A leucine in a helix of ketohydroxyglutarate aldolase from Chitinophagaceae marks the site addressed here by a 63-residue minibinder. Beside it lies an asparagine, and the site extends across a hydrophobic patch to loops bearing arginine and lysine. All structures and binding outcomes described here are computed, not measured.

Target sequence: MHKKEQVLQALLNQKLLPLYYHESASTSLAVLRALYKGGVRLVEYTNRGANALSNFSELRKAVDVDMPDMLLGIGTIKNKNQAKQYIDAGADFIVCPSTNTEVAQVTQDAGLLWIPGCMTPTEIAMAENAGAELVKIFPGNLLGPSYISAVKDLFPGLKFMPTGGVEVEESNLKSWFNAGVVAVGMGSKLITKDMMEQRDETSIANASIKALALAQEAAK

Starting binder sequence: VDYTEAELAALTYDELSALIQSGQPLSPSRQRALLPRMLSYRQRIIDSGFDDDEAIERLRRER

Initially, binder helix 2 lies against target Asn141 and Leu142, and helix 3 covers target Met119, Phe138 and Pro139. An acidic stretch entering helix 4 faces target Arg48 and Lys189. Each candidate carries one replacement and is compared with the parent, the best design up to that point.

## Candidate 1: Gln21His

Binder Gln21, in helix 2, hydrogen-bonds to the backbone of target Asn141 and Leu142 and rests against Leu143 and Gly144. Predicted binding strength for the Gln21His variant is lower than for the parent, which is retained. Histidine keeps the hydrogen bonds but loses the packing, suggesting that its rigid ring follows this surface less well.

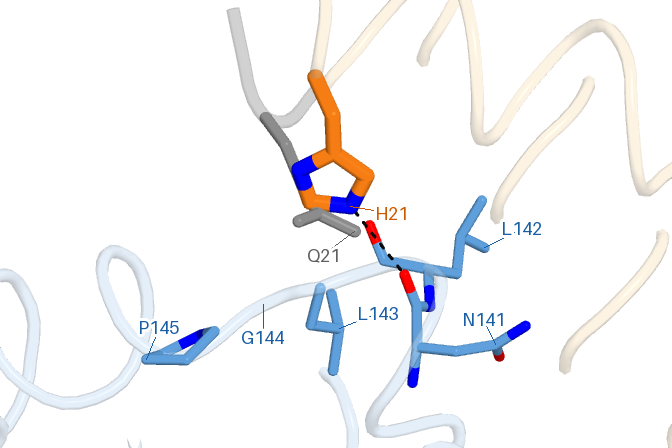
Gln21His beside target Asn141 to Pro145, with the old side chain gray, the new one orange and target residues blue. Dashes in these pictures mark polar contacts in a single prediction; only those that persist from model to model count as bonds in the text.

## Candidate 2: Leu35Glu

Binder Leu35, in helix 3, makes no lasting contact with the target. Applied to this binder, Leu35Glu is predicted to be highly beneficial for binding, and the candidate becomes the parent. Glutamate meets target Thr120, while binder Asp53 gains hydrogen bonds to the backbone of target Ser188 and Lys189. A polar side chain may suit the threonine's surroundings better and help the whole binder settle.

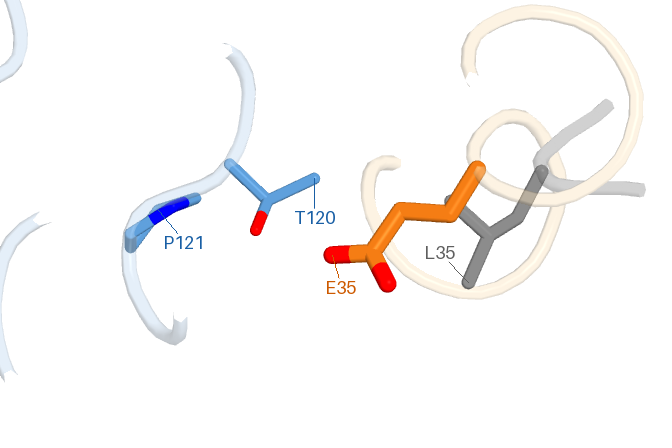
Leu35Glu with target Thr120 and Pro121.

## Candidate 3: Gln21Leu

Leucine removes the amide of binder Gln21, which bonds to the target backbone at Asn141 and Leu142 and lies against Leu143 and Gly144. With Gln21Leu in place, the binder is expected to bind far more loosely, so the parent stays. The complex cannot be modelled reliably, leaving no new contacts to interpret, although a branched side chain may fit poorly here.

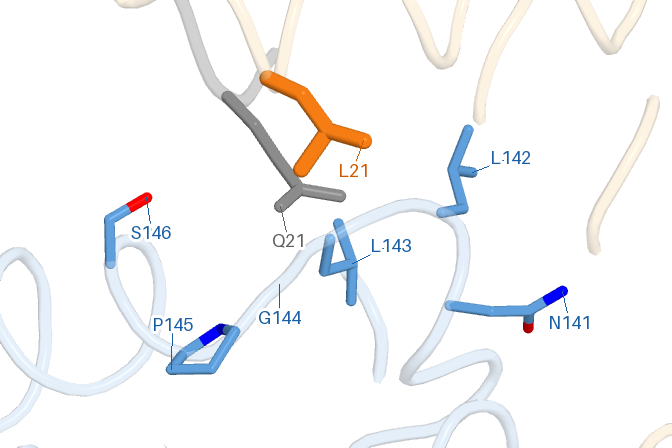
Gln21Leu with target Asn141 to Ser146.

## Candidate 4: Glu35Gln

Binder Glu35, which touches target Thr120, gives way to its uncharged counterpart. In the Glu35Gln variant, the modelled interaction is preserved, and the parent keeps glutamate. Glutamine makes the same contact, so the advantage over leucine probably comes from reach and polarity, with little need for a negative charge.

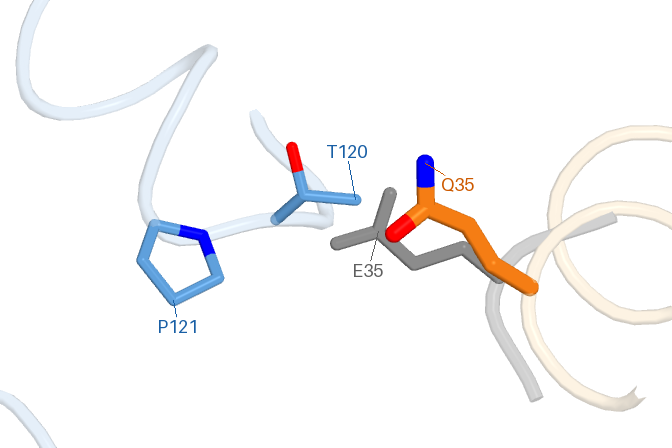
Glu35Gln with target Thr120 and Pro121.

## Candidate 5: Phe50Glu

Binder Phe50, in the loop before helix 4, hydrogen-bonds through its backbone to target Arg48. In the prediction, Phe50Glu renders the binder stickier toward the target, and it is carried forward. The backbone bond persists, although binder Asp52 loses its salt bridge to Arg48 and binder Gln21 its bond to target Leu142. These contacts do not explain the gain, but an acid may be more compatible than an aromatic ring with the nearby positive charge.

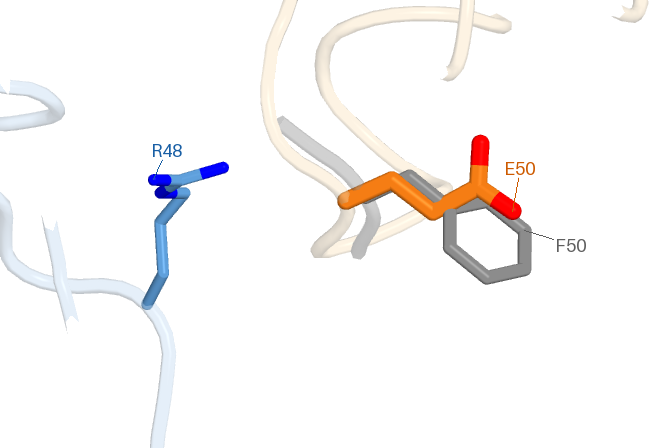
Phe50Glu with target Arg48.

## Candidate 6: Ile56Gln

Binder Ile56, in helix 4, sits against target Gly164. Computed binding strength for the Ile56Gln variant is far lower than for the parent, and isoleucine stays. Glutamine contacts target Asn141 instead, and binder Asp53 loses its bonds to the backbone of target Ser188 and Lys189. A hydrophobic side chain seated on the glycine plausibly holds helix 4 where those bonds can form.

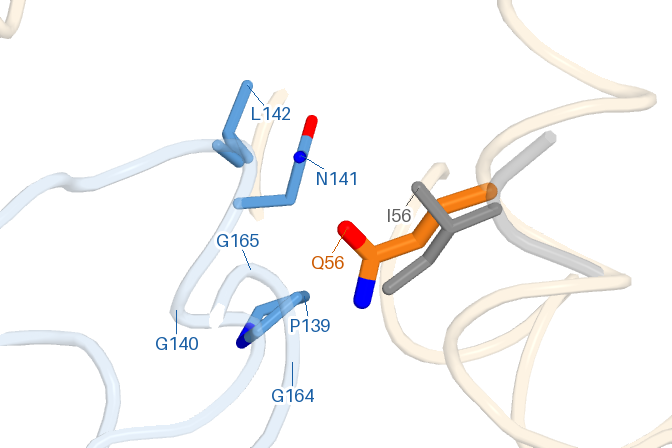
Ile56Gln with target Pro139 to Leu142, Gly164 and Gly165.

## Candidate 7: Arg42Val

Binder Arg42, in helix 3, lies across target Met119, Phe138 and Pro139 and forms a salt bridge with Glu123. Arg42Val is predicted to be detrimental to binding and is set aside. Valine still touches the hydrophobic residues but cannot pair with Glu123, which points to the missing salt bridge as the likely cost.

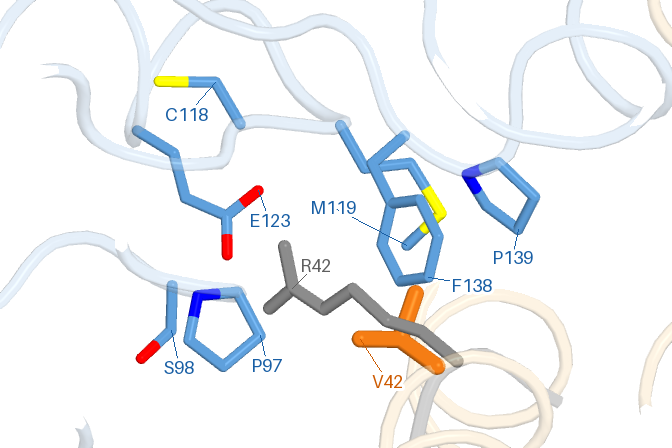
Arg42Val with target residues including Met119, Glu123, Phe138 and Pro139.

## Candidate 8: Asp51Tyr

Binder loop residue Asp51 forms a salt bridge with target Arg48, hydrogen-bonds to Ser188 and touches Gly187. Once Asp51Tyr is introduced, the binder is expected to bind more loosely, so aspartate is kept. Tyrosine bonds to the backbone of target Tyr21 and contacts that residue, Arg48, Lys193 and Met196. This broader reach apparently fails to compensate for losing a small acid that links Arg48 to Ser188.

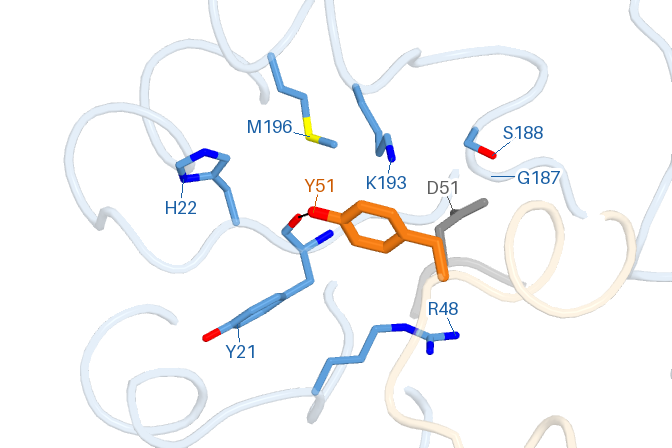
Asp51Tyr with target residues including Tyr21, Arg48, Ser188, Lys193 and Met196.

## Candidate 9: Gln21Leu

Leucine now replaces binder Gln21 in the parent carrying Phe50Glu, where the glutamine bonds to the backbone of target Asn141 and lies against Leu143 and Gly144. In this Gln21Leu variant, the predicted interaction is weakened, and the parent stands. Leucine only grazes target Leu143, Gly144 and Ser146, so it seems to give up the hydrogen bond without offering a close fit.

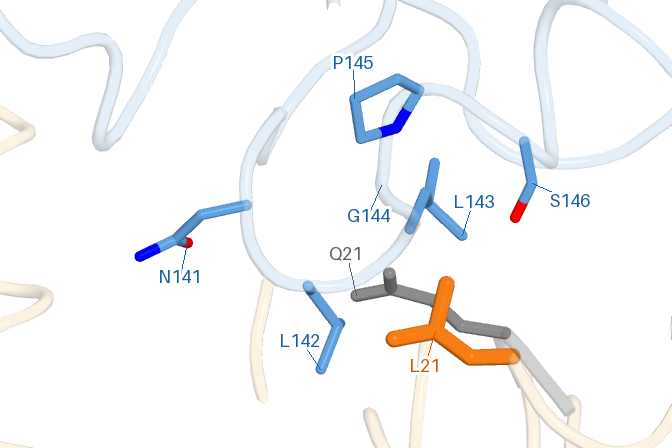
Gln21Leu alongside target Asn141 to Ser146.

## Candidate 10: Pro36Ala

Binder Pro36 lies in helix 3 and has no persistent target contact. As modelled, Pro36Ala makes the binder adhere more strongly to the target, and this candidate becomes the parent. Alanine has no persistent contact either, so the interface offers no direct explanation. Proline lacks the backbone amide hydrogen used in helical bonding, and alanine may steady the helix that carries binder Glu35 and Arg42.

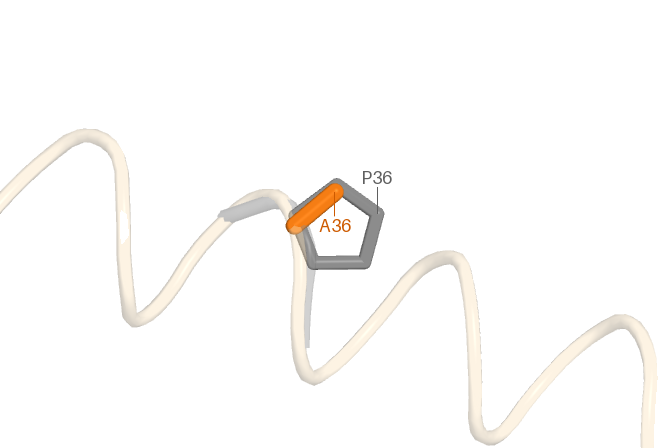
Pro36Ala, with no target residue near enough to be drawn.

## Candidate 11: Arg42Ala

Alanine truncates binder Arg42, which now touches target Ser98, Met119, Phe138 and Pro139 and pairs with Glu123. Predicted binding strength for the Arg42Ala variant falls below that of the parent, which is retained. Alanine reaches only Phe138 and Pro139. Together with the valine result, this suggests that the position needs a side chain long enough to cross the patch and bring a positive charge to Glu123.

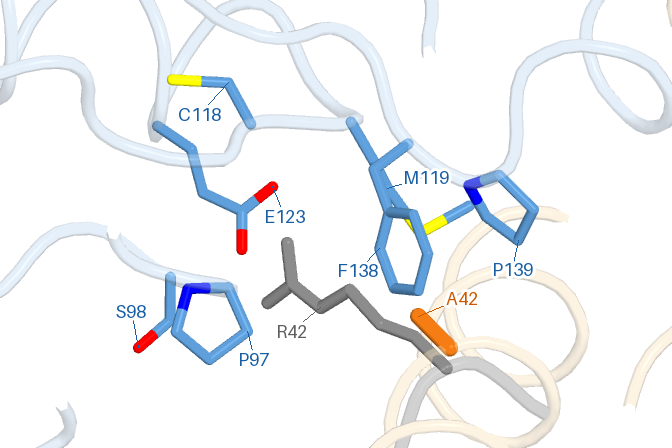
Arg42Ala with target residues including Ser98, Met119, Glu123, Phe138 and Pro139.

## Candidate 12: Gln21Met

Methionine takes the place of binder Gln21, which bonds to the backbone of target Asn141 and contacts Leu143 and Gly144. Applied to this binder, Gln21Met is predicted to be neutral for binding and is not carried forward. Methionine lacks the hydrogen bond but stays against Gly144. Although histidine and leucine are assessed in other parents, the comparison suggests that a flexible chain reaching this glycine matters more than the bond.

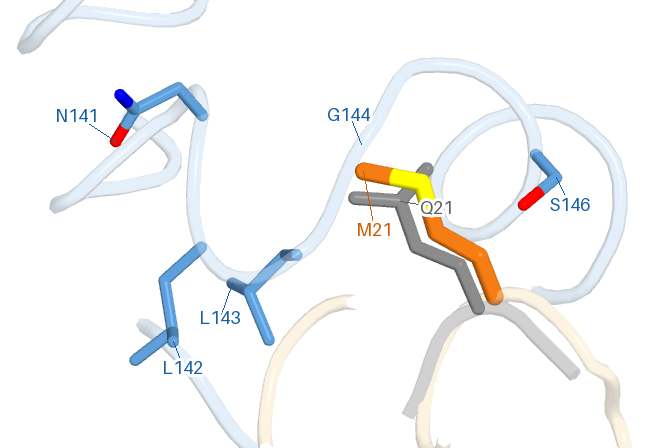
Gln21Met with target Asn141 to Gly144 and Ser146.

## Candidate 13: Ser17Ala

Binder Ser17, in helix 2, touches target Leu142 and hydrogen-bonds to the backbone there and at Asn141. With Ser17Ala, the binder is expected to bind much as before, and the parent is unchanged. Alanine keeps the Leu142 contact without the bonds. Binder Gln21 regains a bond to the Leu142 backbone, which may offset the missing hydroxyl.

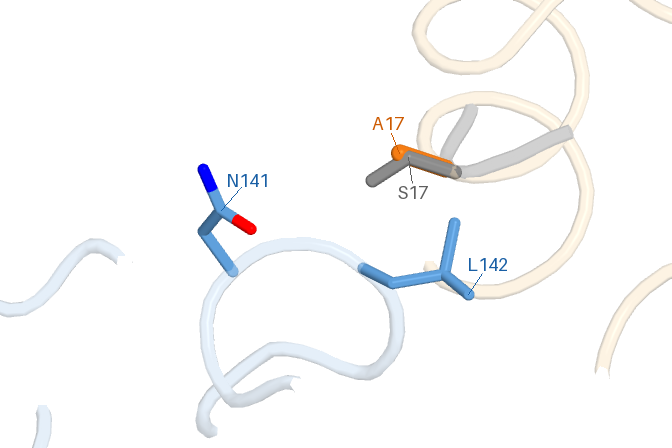
Ser17Ala with target Asn141 and Leu142.

## Candidate 14: Arg60Ile

Binder Arg60, in helix 4, only brushes target Asn141. In the Arg60Ile variant, the computed interaction is preserved, and arginine remains in the parent. Isoleucine's contact with Asn141 is just as marginal, so the position is probably too peripheral for this change in charge and shape to matter.

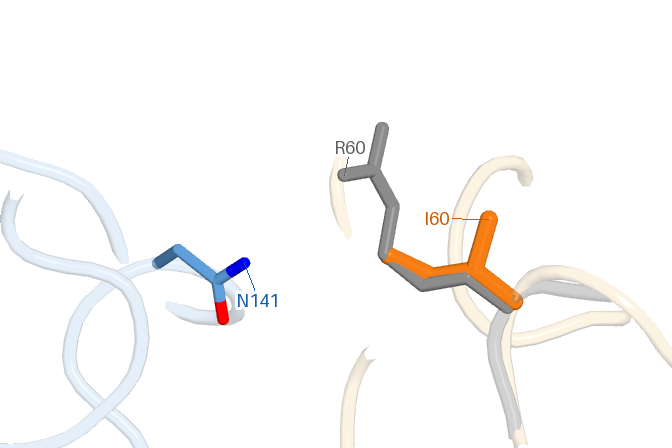
Arg60Ile with target Asn141.

## Candidate 15: Ile46Val

Binder Ile46, in helix 3, rests on target Pro97. In the prediction, Ile46Val leaves the binder no more or less sticky toward the target, and it is not adopted. Valine still reaches Pro97, suggesting that a slightly smaller branched hydrophobic residue suffices.

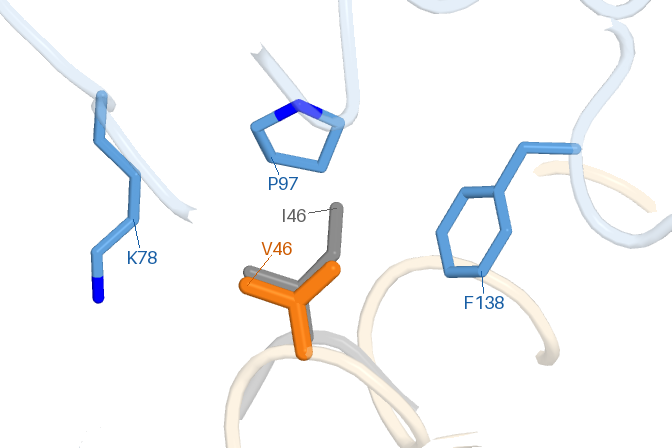
Ile46Val with target Lys78, Pro97 and Phe138.

## Candidate 16: Ile20Val

Binder Ile20, in helix 2, contacts target Leu142 and Leu143. Modelled binding strength for the Ile20Val variant is about level with the parent, which stays. Valine keeps only the Leu143 contact, while binder Gln21 gains a bond to the Leu142 backbone. Neighboring binder residues probably cover that leucine well enough to absorb the change.

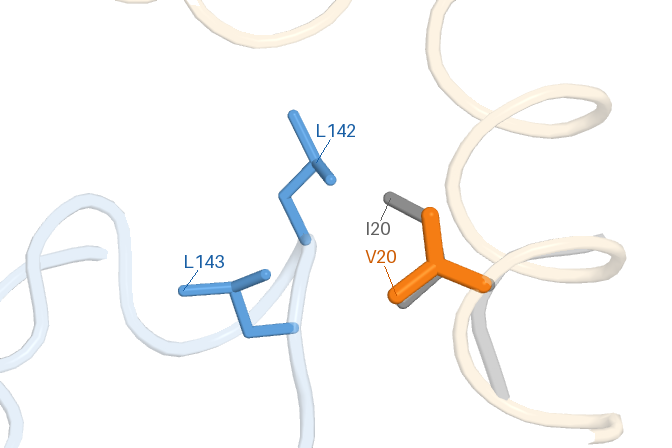
Ile20Val with target Leu142 and Leu143.

## Candidate 17: Tyr13Gln

Binder Tyr13, in helix 2, hydrogen-bonds to target Asn141 and lies against both it and Leu142. Tyr13Gln is predicted to be strongly detrimental to binding, and tyrosine is kept. Glutamine scarcely reaches Asn141. Despite some new contacts elsewhere, binder Asp53 loses its bonds to target Ser188 and Lys189, and binder Glu57 its salt bridge to Lys189. The aromatic side chain may therefore help orient the entire binder.

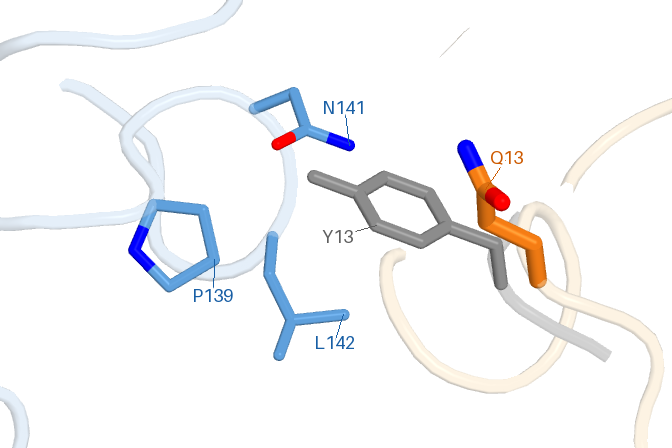
Tyr13Gln with target Pro139, Asn141 and Leu142.

## The final design and the target's preferences

The best design carries Leu35Glu/Pro36Ala/Phe50Glu. It is predicted to bind far better than the starting binder, and its interface is modelled with confidence.

Final binder sequence: VDYTEAELAALTYDELSALIQSGQPLSPSRQRALEARMLSYRQRIIDSGEDDDEAIERLRRER

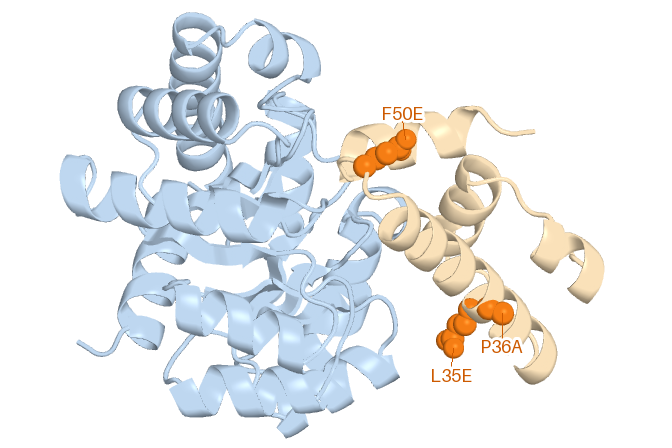
The final complex, with the target pale blue, the binder pale orange and side chains that differ from the start as orange spheres.

On binder helix 2, the predictions favor tyrosine at position 13 against target Asn141 and Leu142, and a flexible glutamine or methionine at 21 reaching Gly144. On helix 3, they favor glutamate or glutamine at 35 beside target Thr120, helix-forming alanine at 36, and arginine at 42 spanning the hydrophobic patch to target Glu123. Further along, they favor acids at 50 and 51 near target Arg48 and hydrophobic isoleucine at 56 against target Gly164. The bonds from binder Asp53 to target Ser188 and Lys189 accompany several large shifts, although that residue is never itself replaced.

Binder positions 17, 20 and 46 each tolerate a slightly smaller side chain, and 60 accepts isoleucine. The predictions argue against glutamine at 13 or 56, histidine or leucine at 21, leucine at 35, proline at 36, short uncharged residues at 42, and the aromatic residues examined at 50 and 51.